The target was a flavodoxin from Bacillaceae, a small electron-transfer protein. The site consisted mostly of loops, with exposed aromatic side chains and many acidic residues.

Target sequence: MRICLLYASMSGNTEDMAIIIKKELEKEEIEVVMEEMDGYEVEKLTDFTGIILGSYTWGDGDLPYEVEEFEEELVHVDLSRIPAAVFGSGDRNYPSYCEAVHIFEETLKKAGAVLVCSGLKNEFEPKNEEEIEACRHFAQQFSVALKERV

Starting design, a 74-residue minibinder with three helices: QEVPDKDAPDMVVSFYERAASIDEFIAFLREQIGKAEAHLARLRGEGASERRIGTSERQLGVLRRILASAEALQ

Computed backbone of the complex, before any changes:
């Protein structure tokens, strides 16, 4: 099983989450291709048995400028029944906390993907054992769902 | 008044709180602004949609406002 993990990160919060998720999936013997979302060719996503997207959020609830092209193109890819999940970092001081997670969940559904676990939201970097374990649990839930669908 | 701006991304807020000095934060902002400027230039050169250009312009504007506030504290 090969999954694609794409992330957007300005200085590391979302990337730190991605690294934890990737490592946990690899313990489950899942091959993870981890790349930055910016500039990723969306058509390649159909080559994977699962997709995980991670993004941070701007204070007005918008996607980062660097991933807007990816998001716009994603709706046109046929991801029928591919298991997917979304994670992201944010700041609870903003009314649109981790809104990028919701945006990408909607886009993946429009592309035909199946959201197999709840979106993971974390305030800033995963900085304590509880937050690190939330990332691991997210990866474990995805692994179970991915294996059940085969 | 305060840095960061209400529209800032979580990474800018996080970096501001952990930066060793205002100069380190300013250097970070200048790096992010440079990347945003290059992206916007690419979009304009490609004739990208008004939506994508507008998002890039707005987010660059946020970073520039934050930089101006940070420079006022120097």

None of these binders was made or assayed, so all structures and effects on binding are predictions.

## Trial 1: R18K and H39N

Together, R18K and H39N left predicted binding about level with the starting design, which remained the running best. In binder helix 1, lysine kept the salt bridge that Arg18 had made with target Glu125 and added a hydrogen bond to target Asn13. In helix 2, asparagine lay against target Tyr65 as His39 had. Each replacement apparently covered the role of the original.

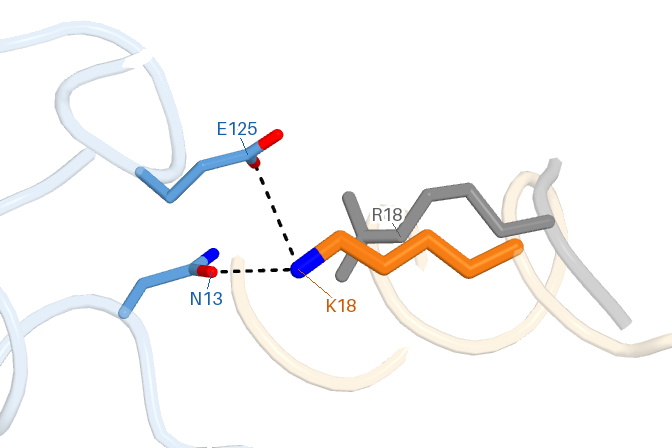
R18K near target Asn13 and Glu125, with the old side chain in gray, the new one in orange and target residues in blue. Here and below, any dashes link polar atoms that lie close in one sampled model; the text counts only contacts that most of the models share.

## Trial 2: P9L

P9L was predicted to destabilize the complex severely. Pro9, in the loop before binder helix 1, had nestled against target Met10, Tyr56 and Trp58, whereas the leucine variant could not be placed reliably. Proline's compact ring may both fit this hydrophobic patch and hold the loop in shape.

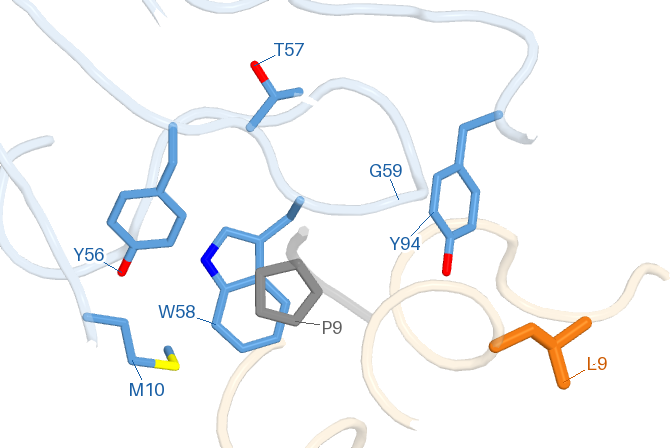
P9L laid onto the earlier design's pose, near target Met10, Tyr56 and Trp58.

## Trial 3: A36W

With A36W, the modelled interaction got much weaker. Ala36 in binder helix 2 had touched target Tyr65 and hydrogen-bonded to it through the backbone. The variant had no dependable bound arrangement, possibly because so close an approach left no room for an indole ring.

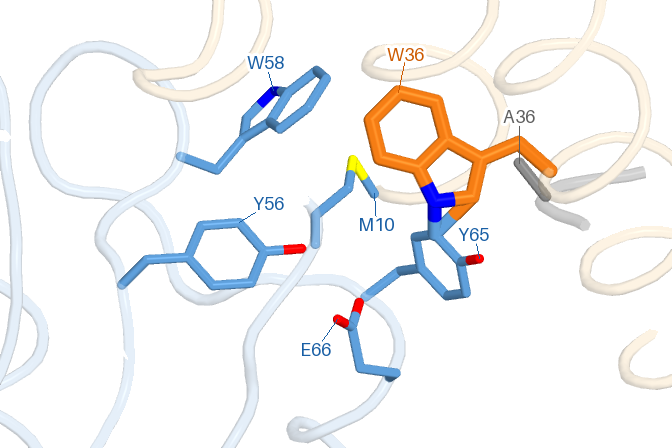
A36W with target Tyr56, Trp58, Tyr65 and Glu66.

## Trial 4: S14T

S14T was predicted to strengthen binding and became the running best. Ser14 in binder helix 1 had rested against target Phe124, while threonine instead contacted target Asn13 and hydrogen-bonded to it. Its extra methyl group may have helped orient the hydroxyl toward this polar partner.

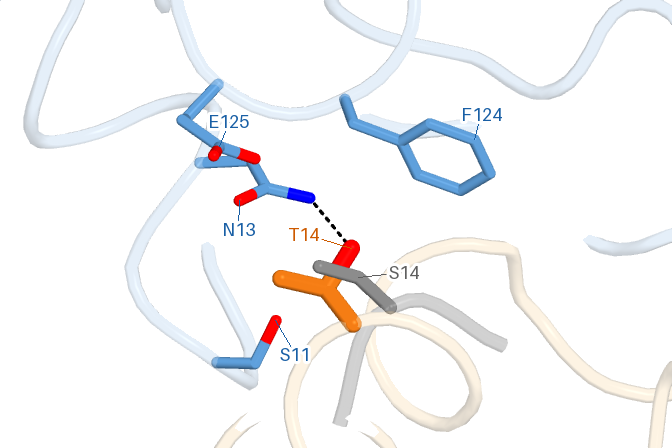
S14T among target Ser11, Asn13, Phe124 and Glu125.

## Trial 5: D5M and V12Y

Combining D5M with V12Y weakened the modelled interaction. Binder loop residue 5 kept its backbone hydrogen bond to target Tyr94. In helix 1, Val12 had grazed target Met10, but tyrosine found no lasting partner. Elsewhere, binder Arg42 lost its salt bridge to target Glu69, and binder Thr55 lost contact with target Tyr65. Neither substitution could be blamed individually.

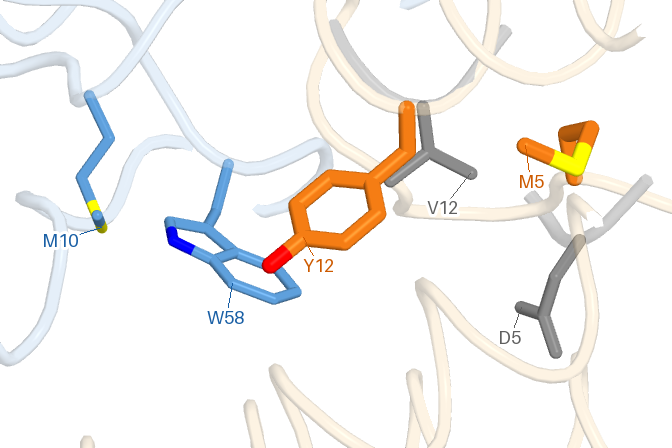
D5M and V12Y with target Met10 and Trp58.

## Trial 6: K6L and P9W

The pair K6L and P9W was predicted to weaken binding greatly. In the binder's loop, Lys6 had only brushed target Gly59 and Tyr94, while Pro9 had sat against target Met10, Tyr56 and Trp58. The variant's placement was uncertain. Given P9L, losing the proline was a plausible cause, although this trial did not separate the substitutions.

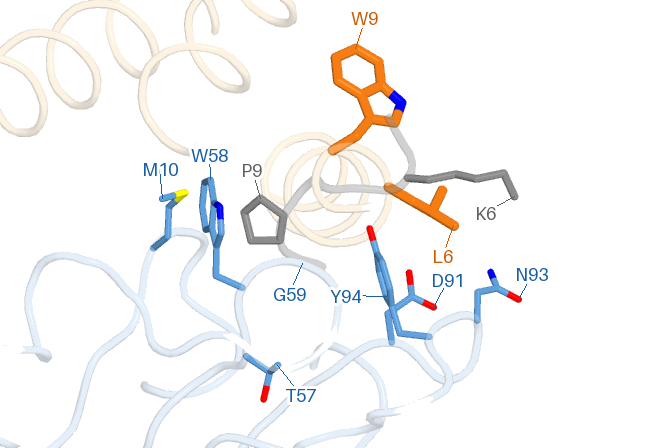
K6L and P9W near target Met10, Trp58, Gly59 and Tyr94.

## Trial 7: R18H

R18H made the modelled interaction far weaker. Binder Arg18 had lain against target Glu125 in a salt bridge, whereas histidine made no persistent contact. Since lysine had been tolerated in trial 1, this position seemed to suit a long, positive side chain, and histidine is shorter and mostly neutral.

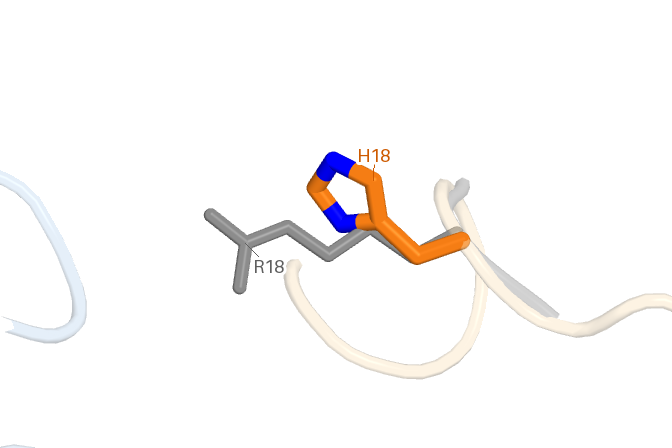
R18H with the old binder laid onto the new pose and no target residue near enough to draw.

## Trial 8: K6M

Predicted binding was essentially unchanged by K6M, which was not kept. Like lysine, methionine in this binder loop only skimmed target Gly59 and Tyr94, and it also brushed target Asn93. Such a peripheral side chain probably contributed little, which further implicated P9W in trial 6.

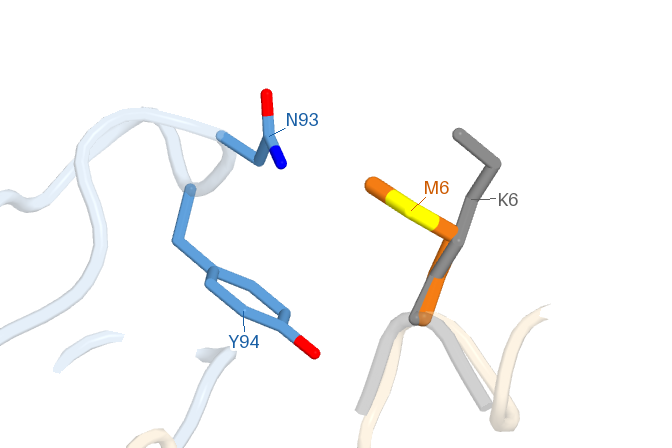
K6M beside target Asn93 and Tyr94.

## Trial 9: R52S

R52S had little effect on the predicted stability of the complex and was not carried forward. Arg52 in binder helix 3 had formed salt bridges with target Glu69 and Glu72, while serine hydrogen-bonded to Glu72. Binder Thr55 lost its hydrogen bond to target Glu68. New contacts may have compensated: binder Ser49 hydrogen-bonded to target Glu72, and binder Arg51 paired with target Glu71.

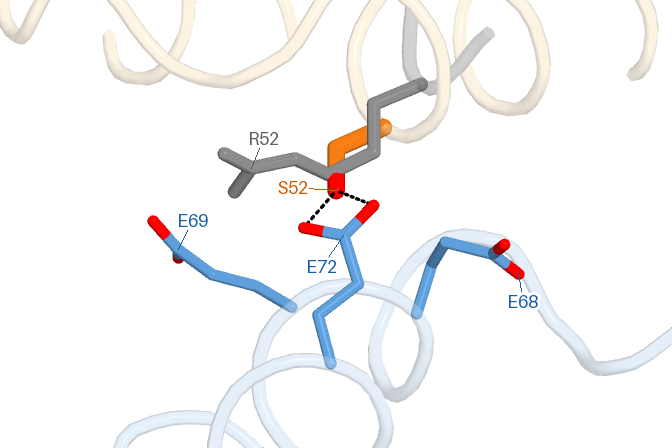
R52S facing target Glu68, Glu69 and Glu72.

## Trial 10: R58Q

A large destabilization of the complex was predicted for R58Q. Arg58 in binder helix 3 had made salt bridges with target Asp60 and Asp62, and the variant could not be positioned with confidence. Glutamine can donate hydrogen bonds but lacks the positive charge that probably suited this acidic loop.

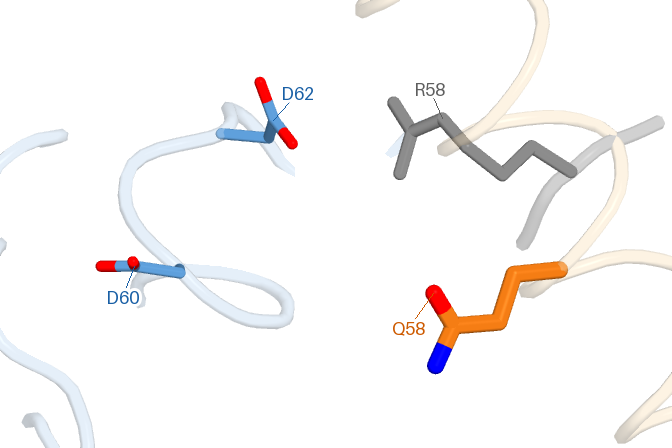
R58Q beside target Asp60 and Asp62.

## Trial 11: Q59M

Q59M was predicted to weaken binding sharply. Gln59 in binder helix 3 had fitted against target Trp58, Pro64 and Tyr65, hydrogen-bonding to Trp58 and to the backbone of target Leu63 and Tyr65. No trustworthy placement emerged with methionine, which is similar in size but lacks the amide, suggesting that those hydrogen bonds mattered.

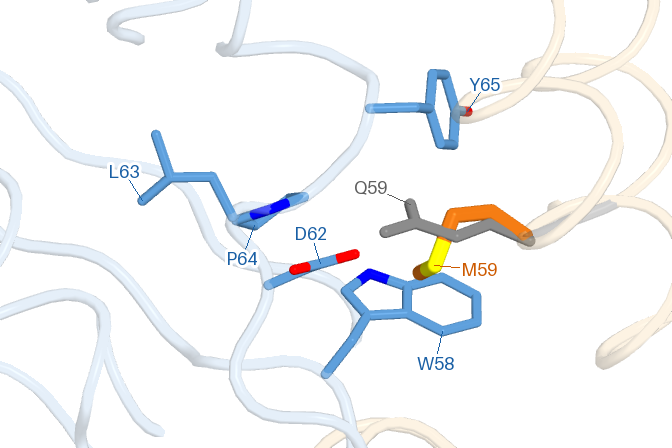
Q59M laid onto the earlier design's pose, near target Trp58, Leu63, Pro64 and Tyr65.

## Trial 12: L63V

The modelled interaction got weaker with L63V. Both leucine and valine in binder helix 3 contacted target Trp58, so the contacts alone did not explain the loss. The shorter valine may have covered the ring less well, and its β-branching is less favorable in a helix.

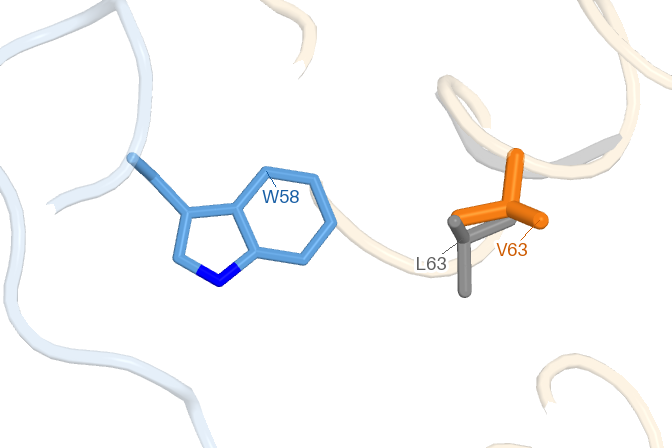
L63V against target Trp58.

## Trial 13: V12A and E17R

V12A and E17R together were predicted to stabilize the complex, and both joined S14T in the running best. In binder helix 1, alanine gave up Val12's faint contact with target Met10. Arginine reached target Phe124, where Glu17 had made no lasting contact, and its charge may also have suited the acidic target. The gain could not be assigned to either alone.

Binder Pro9 lost contact with target Tyr56, as did binder Phe28 with target Ser11. The salt bridge from binder Arg18 to target Glu125 also disappeared, so its loss alone may not explain R18H.

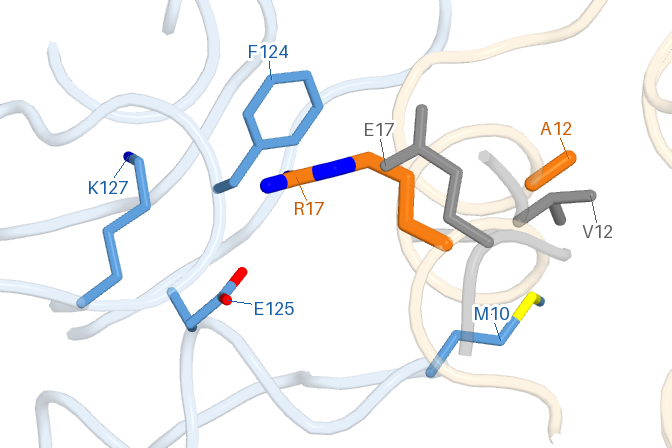
V12A and E17R with target Met10, Phe124, Glu125 and Lys127.

## Trial 14: M11E

With M11E, the modelled interaction got stronger, and the substitution entered the running best. Met11 in binder helix 1 had leaned on target Met10, Tyr56 and Trp58. Glutamate kept contact with Met10 and Tyr56 and hydrogen-bonded to target Ser9, Thr14 and the backbone from Met10 through Thr14. A loop offering backbone NH groups and hydroxyls can cradle a negative charge, which probably explained why a carboxylate suited this part of an acidic protein.

Nearby, binder Asp7 regained a backbone hydrogen bond with target Gly59, and binder Pro9 regained contact with target Met10 and Tyr56. Binder Arg18 lost a hydrogen bond to the backbone of target Ser11.

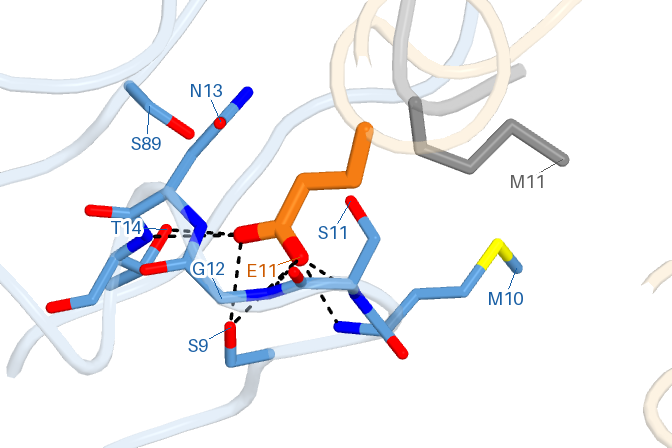
M11E with target Ser9 through Thr14 and Ser89.

## Trial 15: L43A

L43A left the modelled interaction about as strong as before and was not kept. Neither side chain at this position in binder helix 2 engaged the target steadily. Contacts around the target's acidic helix shifted with no evident net effect: binder Arg42 and Arg52 lost salt bridges, for example, while binder Arg51 gained one with target Glu71.

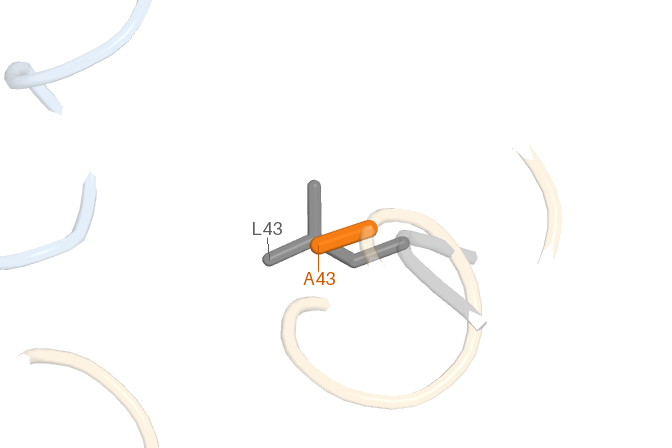
L43A, with no target residue near enough to draw.

## Trial 16: S56I

No appreciable change in binding was predicted for S56I, and the running best stood. Ser56 in binder helix 3 had scarcely reached target Tyr65, whereas isoleucine settled against it. Hydrogen bonds also appeared from binder Asp5 to target Tyr94 and from binder Glu11 to target Ser11. Why the added contacts brought no benefit was unclear.

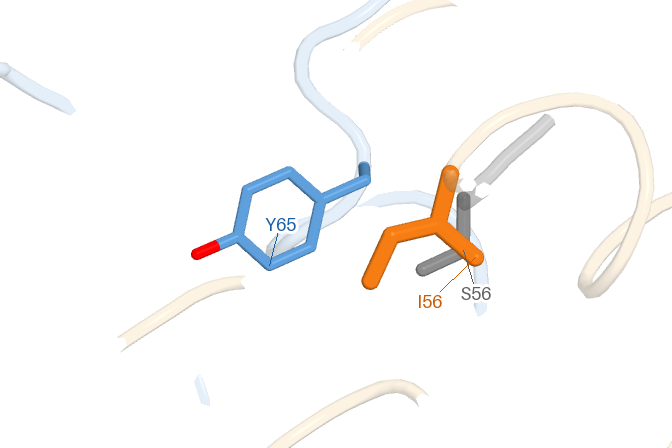
S56I beside target Tyr65.

## Trial 17: L63V

Applied to the updated running best, L63V was predicted to weaken binding, as in trial 12. Binder residue 63 still touched target Trp58, and gains elsewhere, including binder Arg52 against target Glu68, did not offset the change. The repeat supported a preference for leucine's reach or helix-forming tendency.

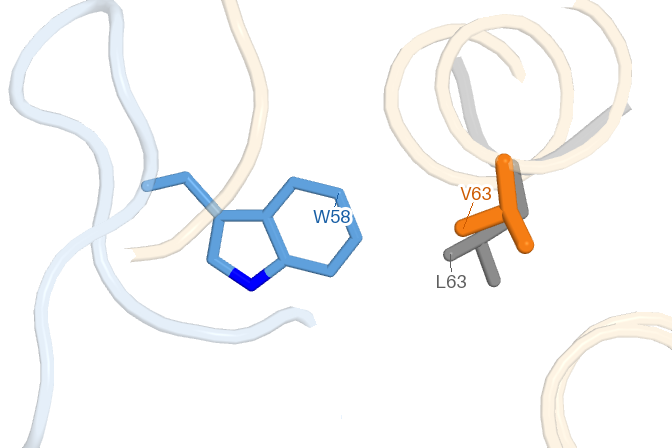
L63V next to target Trp58.

## The overall best design

The best design came from trial 14 and carried M11E, V12A, S14T and E17R. Its modelled interaction was far stronger than that of the starting design, and its interface was predicted with confidence.

Final sequence: QEVPDKDAPDEAVTFYRRAASIDEFIAFLREQIGKAEAHLARLRGEGASERRIGTSERQLGVLRRILASAEALQ

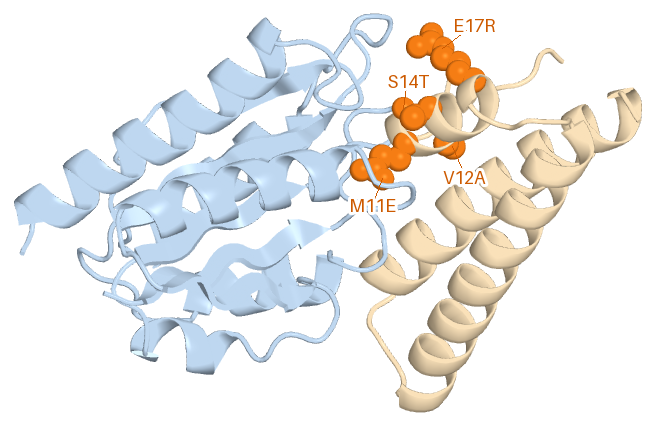
The final complex, with the target in pale blue, the binder in pale orange and side chains that differ from the start as orange spheres.

## What the target wants from a binder

Around binder helix 1, the predictions favored proline at position 9 against the hydrophobic patch, glutamate at 11 in the target's Ser9 to Thr14 segment, and threonine at 14 beside target Asn13. They also favored a long, positive side chain at 18 and, as a pair, alanine at 12 with arginine at 17. Binder Asp7, Ala8 and Asp10 supplied further hydrogen bonds but were never varied.

In the other helices, they favored a small residue at 36 against target Tyr65, arginine at 58 by the acidic loop, a hydrogen-bonding amide at 59, and leucine at 63 on target Trp58. Binder positions 6, 43, 52 and 56 tolerated the single substitutions tried, without gain. The changes to avoid, by these predictions, were replacing binder Pro9 or Ala36 with something bulky, removing the charge at 18 or 58, making 59 nonpolar, and shortening 63.